Researcher: An asparagine sits in a short loop between a helix and a strand of our target, a toxin from Actinomycetes, with an antibody Fv modelled against it.

The target sequence is: MEVKDSALKHGVRPEDIRHALVNVIIVHFFDDYRMVVGPARDGSLLEVAVNRSSEVIHAMPVRPKFLRRK

The starting Fv is: VH: EVQLVESGGALVQPGRSLRLSCAASGFTFSNYNMHWVRQAPGKGLEWVSGIDGSGSNTGYADSVKGRFTISRDNAKNSLYLQVNSLRAEDTALYYCVKGTHGLGSINLGLIISGYWGQGTLVTVSS VL: DIVMTQFPLSLPVTPGEPASISCRSSQSLDESDDKDNLDWYLQKPGQSPQLLIYLVFIRASGVPDRFSGSGSGTDFTLKISRVEAEDVGVYYCMQSSGGVTFGQGTRLEIK

Predicted structure:
Amino acid sequence: MEVKDSALKHGVRPEDIRHALVNVIIVHFFDDYRMVVGPARDGSLLEVAVNRSSEVIHAMPVRPKFLRRK
Amino acid sequence: EVQLVESGGALVQPGRSLRLSCAASGFTFSNYNMHWVRQAPGKGLEWVSGIDGSGSNTGYADSVKGRFTISRDNAKNSLYLQVNSLRAEDTALYYCVKGTHGLGSINLGLIISGYWGQGTLVTVSS
Amino acid sequence: DIVMTQFPLSLPVTPGEPASISCRSSQSLDESDDKDNLDWYLQKPGQSPQLLIYLVFIRASGVPDRFSGSGSGTDFTLKISRVEAEDVGVYYCMQSSGGVTFGQGTRLEIK
């Protein structure tokens, strides 16, 4: 798993990013990336963006707009 | 660490029944969709059935509808597959597979998982 | 059901060379609620399947970056930039955009 520096700026640890990506709940599809919603190790929900090169470019506590399914 | 241990596979004659079990540990079992995937000897993978975290929503491959029943016991962290009216083509290694979080229950087929059991072998032969 | 067709079915490769495996769906995966839910699994001899790539291009934990996935709609590709001896096994694509179906598998072998 490659995590870009931009994905770490909100204080989400790489292990929690990995946990969210292994335990996917919701996926939002964009042309250049996927926004994955999944839990951190403590169960709190994260939003994680992954680009087409499989790089994590963004991670933070989930915003309400990403809890809705399509 | 996540562990999935299947059991209940046996050698049986056509038309007989078996109950397959999967003991789960290392995660909050009731939060996750669970699946059965099978592999006939020397052949590819085939999804068989899935169930949501609550046990209320289930799905089946067309090849097993009406004959197989998936269930779970969240108090025992266990997944089950009742396999009835077995046919020669049901001969396979049956894998227990951890699915996605139960909030995605509408899509029971969604499998994004690195966690597969070792499988339990069902052989249906005259 | 959405049928997944893999090409080639057998892929002999010299170590150090690239490999490419194609997977084609009978219906576009972009037209369902679960767009492009396309995964790749590797089953090494005698082992359970292991997840390599999910959602077309996301590498699973521990998967080296010489593995990459691409595609959309009906056409998807797994690439290995440099094949190693440990990469031997059967590769399966799987869609879960409409039901759940696997490709028939591609056996990768060292020649």
């Amino acid at each position: 798993m490659e995590v870009k520096d931009s994905a770490l700026k909100h204080g989400v640890r790489p292990e929690d990013i990995r946990h969210a990506l292994v335990n996917v709940i919701i996926v939002h599809f964009f042309d250049d990336y996927r926004m994955v919603v999944g839990p951190a190790r403590d169960g709190s929900l994260l939003e994680v963006a992954v680009n087409r090169s499989s790089e994590v470019i963004h991670a933070m506590p989930v915003r309400p707009k990403f809890l809705r399914r399509k | 660490e996540v562990q999935l241990v299947e059991s209940g596979g046996a050698l049986v004659q056509p038309g007989r029944s078996l109950r397959l079990s999967c003991a789960a540990s290392g995660f909050t079992f009731s939060n996750y969709n669970m699946h059965w995937v099978r592999q006939a000897p020397g052949k590819g993978l085939e999804w068989v059935s899935g169930i949501d975290g609550s046990g209320s929503n289930t799905g089946y491959a067309d090849s097993v509808k009406g004959r197989f029943t998936i269930s779970r016991d969240n108090a025992k962290n266990s997944l089950y597959l009742q396999v009835n009216s077995l046919r020669a083509e049901d001969t396979a290694l049956y894998y227990c597979v951890k699915g996605t979080h139960g909030l995605g229950s509408i899509n029971l087929g969604l499998i994004i998982s690195g966690y597969w059991g070792q499988g339990t072998l069902v052989t249906v032969s005259s | 059901d959405i049928v997944m067709t893999q090409f080639p079915l057998s892929l002999p490769v010299t170590p150090g060379e690239p490999a490419s495996i194609s997977c084609r769906s009978s219906q576009s995966l972009d037209e369902s609620d679960d767009k492009d839910n396309l995964d790749w699994y590797l089953q090494k001899p005698g082992q359970s399947p292991q997840l390599l790539i999910y959602l077309v291009f996301i590498r699973a934990s521990g998967v080296p970056d010489r593995f990459s996935g691409s595609g959309s709609g009906t056409d998807f590709t797994l690439k290995i930039s440099r094949v190693e001896a440990e990469d031997v096994g059967v590769y399966y694509c799987m869609q879960s955009s409409g039901g759940v179906t696997f490709g028939q598998g591609t056996r990768l072998e060292i020649k």

Modeller: That is N23. H: and L: mark the antibody's heavy and light chains, each numbered sequentially, and target residues have no prefix. Every structure and binding outcome here is computed, not measured. We compare each design with the template, the best design so far.

Researcher: In CDR-H3, H:T100 grazes V24, while H:H101 lies against I25 and shares a backbone hydrogen bond with V24. Does H:T100Q+H:H101P help, hurt or do neither?

Modeller: It is predicted to help greatly and becomes the template. Glutamine hydrogen-bonds to the backbone of V22 and V24, proline rests on N23 and I25, and H:L110 meets V24, while H:L103 leaves I25. Longer reach and a stiffer loop may both contribute.

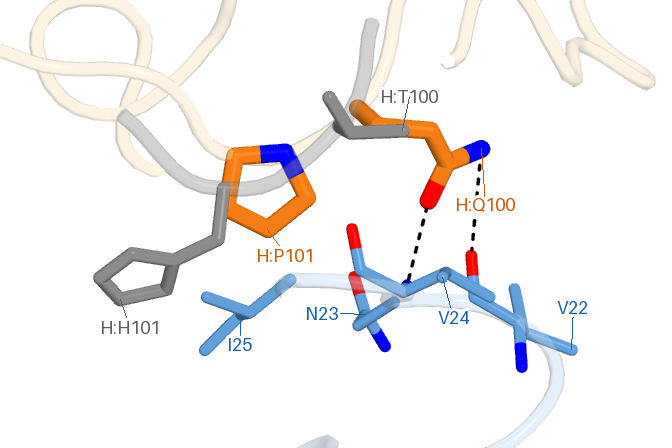
H:T100Q+H:H101P beside V22, N23, V24 and I25, with old side chains gray, new ones orange and target residues blue. In every panel, a dashed line is a polar contact in that particular model; the text goes by what most predictions agree on, which may be fewer bonds.

Researcher: H:D52 and H:N57 in CDR-H2 make no lasting target contact. Where does H:D52S+H:N57S rank?

Modeller: About level in predicted binding, so the template stays. Neither serine engages the target, and contacts shifting elsewhere have little net effect.

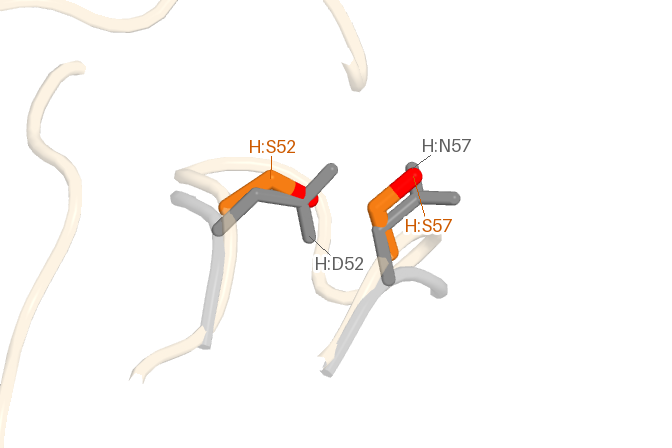
H:D52S+H:N57S, with no target residue close enough to draw.

Researcher: H:P101 rests on N23 and I25. Does H:P101R bind more tightly?

Modeller: No, predicted binding is far weaker. Arginine keeps I25 but loses N23, and H:L103 settles against I25 and I26. Proline's compact ring may hold the loop in a better shape.

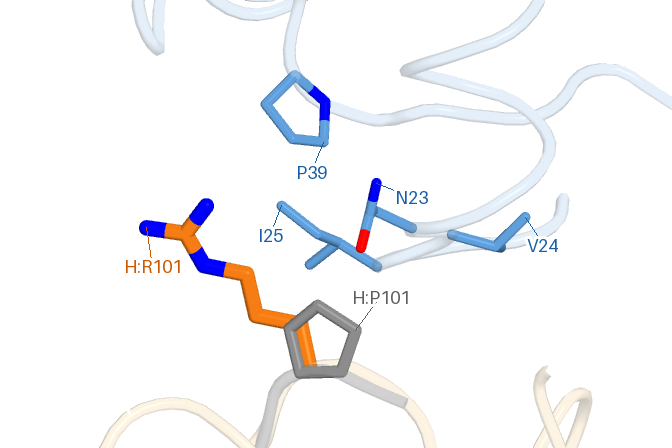
H:P101R near N23, V24, I25 and P39.

Researcher: L:F57 in CDR-L2 nestles among Y33, R34, N51 and R52. Is L:F57I worse?

Modeller: Yes, it is predicted to be far worse, with no reliable binding arrangement. A branched side chain probably cannot replace a flat ring among these aromatic and long polar residues.

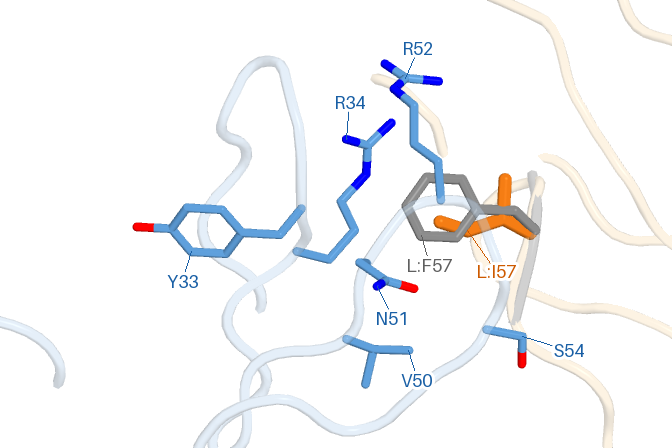
L:F57I laid onto the earlier pose, near Y33, R34, N51 and R52.

Researcher: How does H:N107S+L:F57W look? It enlarges that ring and shortens a CDR-H3 residue that brushes R69.

Modeller: Poor: predicted binding declines. Serine has no stable contact, while tryptophan keeps the ring's partners and adds V50. The contacts don't explain the loss, and either change could be responsible.

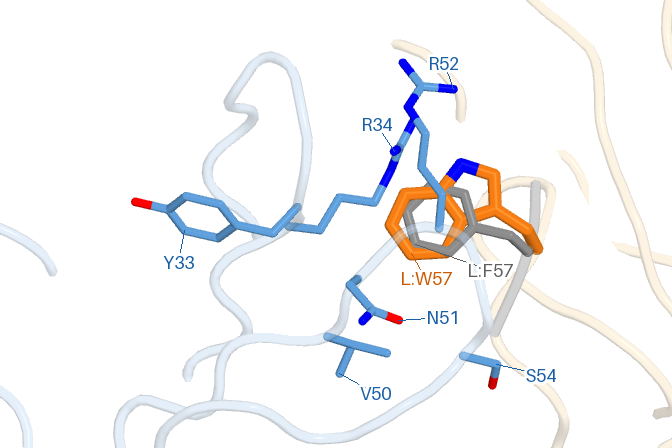
L:F57W among Y33, R34, V50, N51 and R52.

Researcher: H:L110 in CDR-H3 leans on V24. Would H:L110E bind any differently?

Modeller: Yes, far more weakly in the prediction, which finds no convincing placement. A charge probably suits this hydrophobic contact poorly.

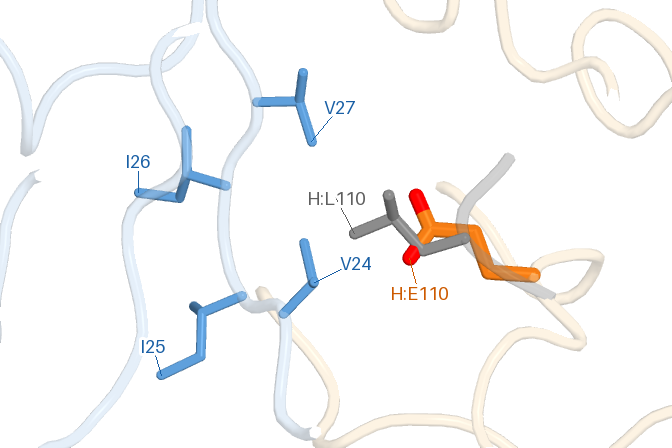
H:L110E laid onto the earlier pose, near V24, I25, I26 and V27.

Researcher: H:Y32 in CDR-H1 hydrogen-bonds to N23. How do you rate H:Y32W?

Modeller: It hurts predicted binding badly. Tryptophan touches N23 without the hydrogen bond, and H:L110 loses V24. Tyrosine's hydroxyl is probably well placed for the asparagine.

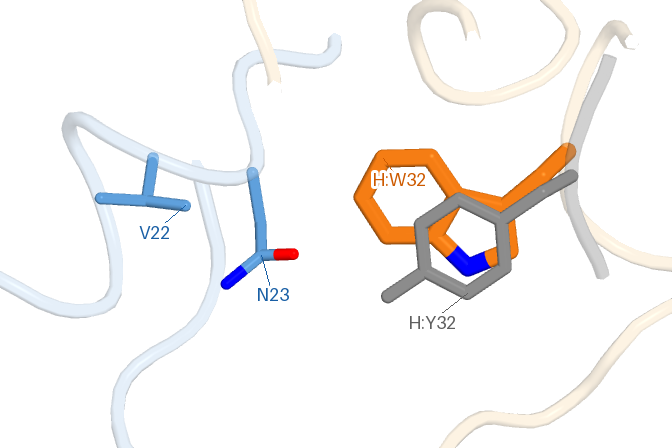
H:Y32W beside V22 and N23.

Researcher: L:N37 in CDR-L1 skims F29, and L:L55 in CDR-L2 covers V27 and F29. Where would you place L:N37Q+L:L55R?

Modeller: Far below the template in predicted binding, with no dependable pose. Arginine's charge on this hydrophobic patch is a plausible cause, though glutamine may share the blame.

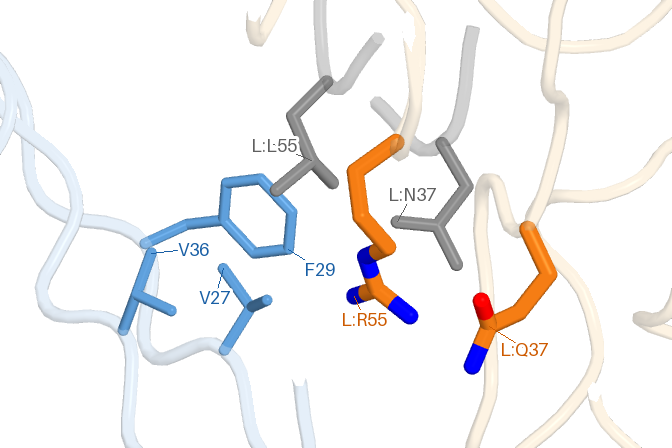
L:N37Q+L:L55R near V27, F29 and V36.

Researcher: Does H:L110Y, replacing the leucine against V24, tighten binding?

Modeller: No, binding is expected to be far weaker, and the complex is uncertain. Taken with glutamate, this suggests the spot wants a nonpolar side chain of moderate size.

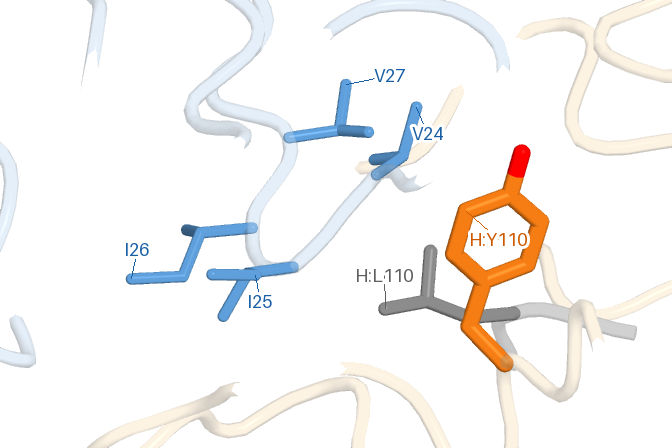
H:L110Y near V24, I25, I26 and V27.

Researcher: H:Q100 bonds to the backbone of V22 and V24, and H:P101 contacts N23 and I25. Is H:Q100S+H:P101Y a step down?

Modeller: Yes, a large predicted one. Serine hardly reaches V24 and loses the hydrogen bonds, while tyrosine touches N23, I25 and P39. Shorter reach and lost proline rigidity could both matter.

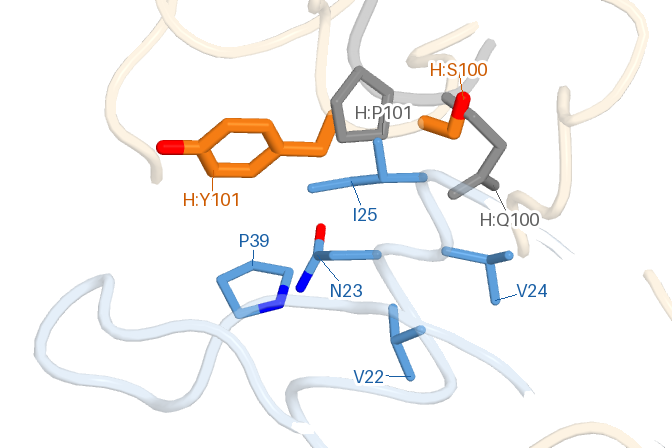
H:Q100S+H:P101Y near V22, N23, V24, I25 and P39.

Researcher: Framework residue L:Y54 hydrogen-bonds to the backbone of L21, and L:L55 covers V27 and F29. What is the outlook for L:Y54S+L:L55F?

Modeller: Very poor: predicted binding falls sharply, and no trustworthy pose emerges. Serine is probably too short to reach L21, but this pair cannot separate the two effects.

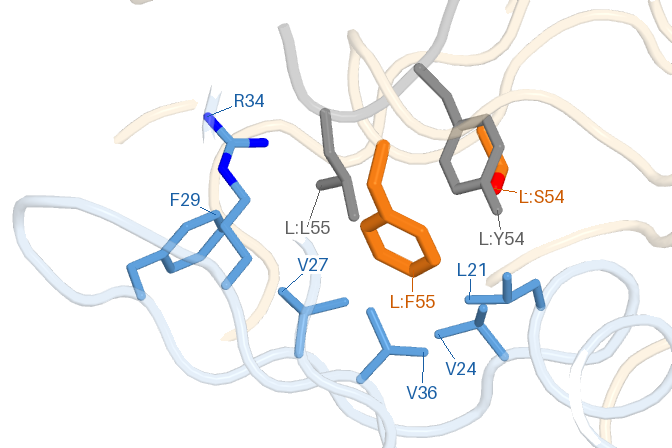
L:Y54S+L:L55F near L21, V27, F29 and R34.

Researcher: Would L:F57P make a difference, replacing the ring among Y33, R34, N51 and R52?

Modeller: Yes, modelled binding is much weaker, without a credible arrangement. Like isoleucine, proline lacks an aromatic face, and it may also distort CDR-L2.

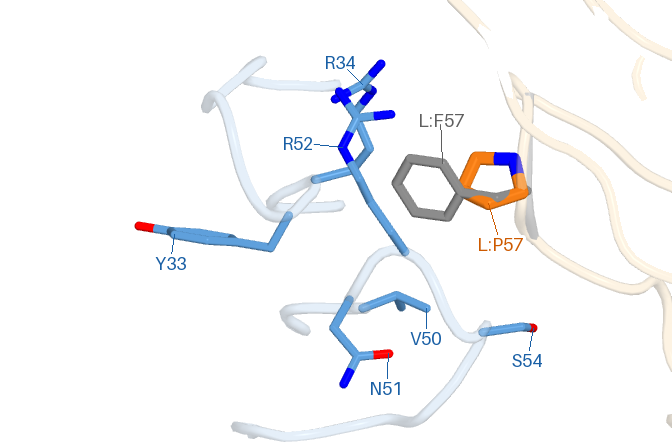
L:F57P laid onto the earlier pose, near Y33, R34, N51 and R52.

Researcher: H:N33 in CDR-H1 has no persistent target contact, and L:N37 only skims F29. What is your rating of H:N33K+L:N37L?

Modeller: It helps predicted binding, and both changes enter the template. Lysine stays off the target, while leucine settles on F29, which L:L55 gives up. Leucine's hydrophobic fit is the likelier cause, although neither change is assessed alone.

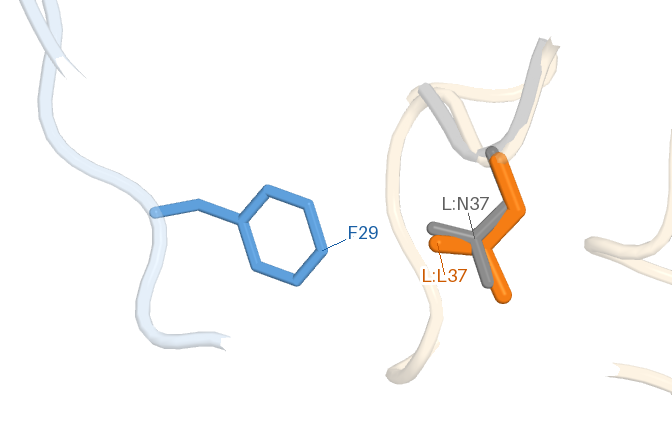
L:N37L beside F29.

Researcher: H:S113 in CDR-H3 makes no steady contact with the target. How does H:S113L rank?

Modeller: Above the template in predicted binding, so it is carried forward. Leucine makes no steady contact either, and both the H:Q100 bond to V22 and a salt bridge from L:D36 to R34 disappear. The contacts don't explain the gain; leucine might support the loop from within.

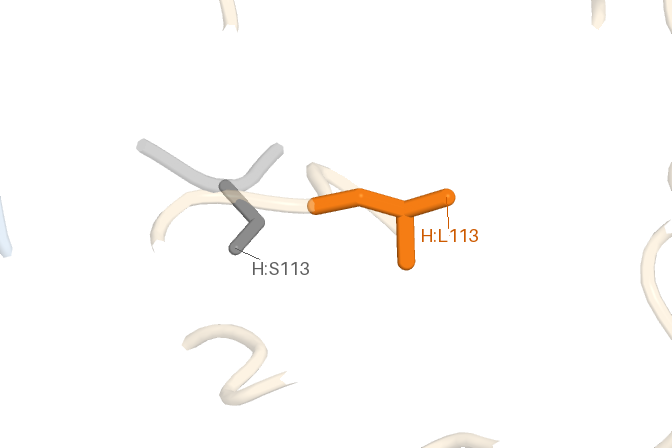
H:S113L, with no target residue close enough to draw.

Researcher: L:L55 now rests on V27. Does L:L55F alone give tighter binding?

Modeller: No, predicted binding is essentially unchanged, and the template keeps leucine. Phenylalanine spreads over V24, V27, R34 and V36, so there seems to be room but no reward for it. That points toward L:Y54S in the earlier pair, though the template has since changed.

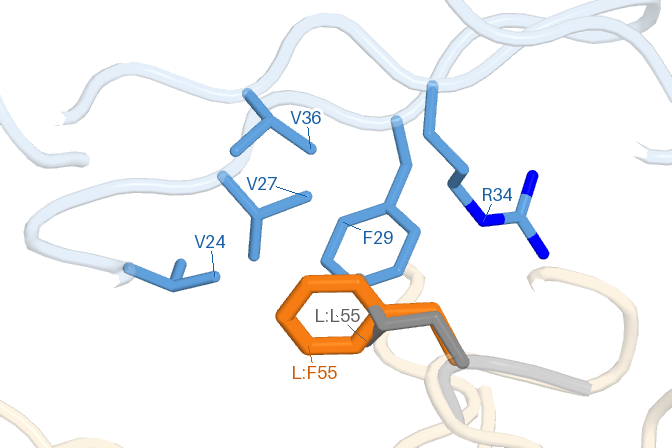
L:L55F among V24, V27, F29, R34 and V36.

Researcher: H:P101 still meets N23 and I25, and L:F57 meets Y33, R34, N51 and R52. Does H:P101A+L:F57W fare worse?

Modeller: Yes, far worse in predicted binding. Alanine retains only I25, though H:Q100 regains its bond to V22, and tryptophan keeps phenylalanine's partners. Losing proline plausibly costs most, but both designs containing this tryptophan decline.

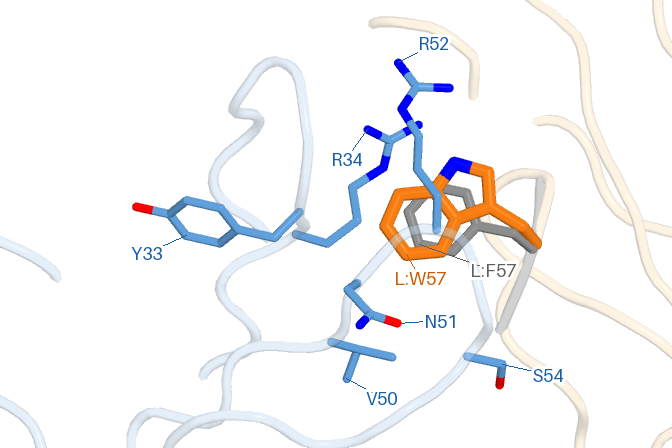
L:F57W among Y33, R34, N51 and R52.

Researcher: How does H:P101F+L:L55V look, replacing the proline on N23 and I25 and the leucine on V27?

Modeller: Poor, with a steep predicted decline and no well-defined complex. The CDR-H3 loop may again miss its proline, and valine may fall short of V27.

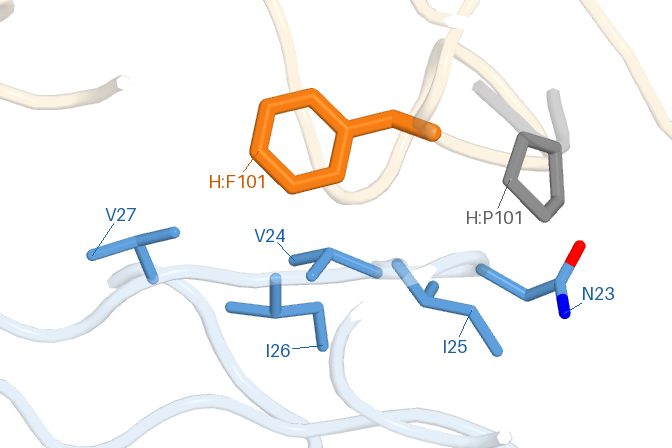
H:P101F near N23, V24, I25, I26 and V27.

Researcher: Which design is best overall?

Modeller: The one carrying H:N33K+H:T100Q+H:H101P+H:S113L+L:N37L. Its predicted binding is far better than the starting design's, and its interface is confidently modelled.

Its sequence is: VH: EVQLVESGGALVQPGRSLRLSCAASGFTFSNYKMHWVRQAPGKGLEWVSGIDGSGSNTGYADSVKGRFTISRDNAKNSLYLQVNSLRAEDTALYYCVKGQPGLGSINLGLIILGYWGQGTLVTVSS VL: DIVMTQFPLSLPVTPGEPASISCRSSQSLDESDDKDLLDWYLQKPGQSPQLLIYLVFIRASGVPDRFSGSGSGTDFTLKISRVEAEDVGVYYCMQSSGGVTFGQGTRLEIK

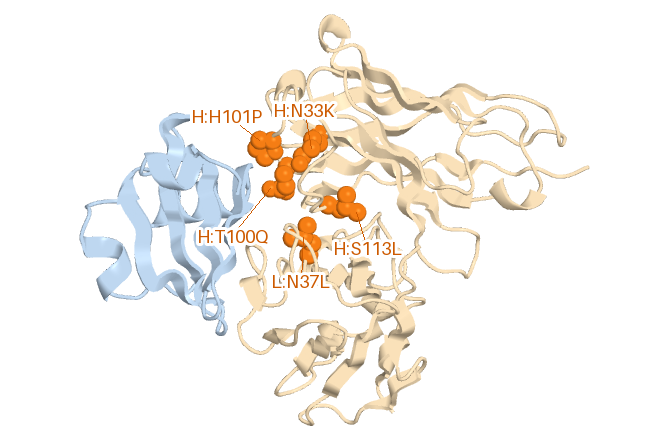
The final complex, with the target pale blue, the binder pale orange and side chains that differ from the start as orange spheres.

Researcher: So what does this target want from a binder?

Modeller: Around N23, V24 and I25, the predictions favor a hydrogen-bonding tyrosine at H:32, a glutamine reaching the target backbone at H:100, proline at H:101 and leucine at H:110. For V27 and F29 they favor hydrophobic cover: leucine or phenylalanine at L:55, and probably leucine at L:37, alongside L:K35. They favor phenylalanine at L:57 among Y33, R34, N51 and R52, and keeping L:Y54 on the backbone of L21. L:I58 on V50 and L:R59 on S53 and S54 complete the interface, though neither is varied. Leucine at H:113 helps without a direct contact.

The predictions argue against replacing the proline, losing the aromatic ring at L:57, adding bulk at H:32 or H:110, and placing charge against the hydrophobic strand and its neighbor V24. Extra contacts alone do not bring better predicted binding.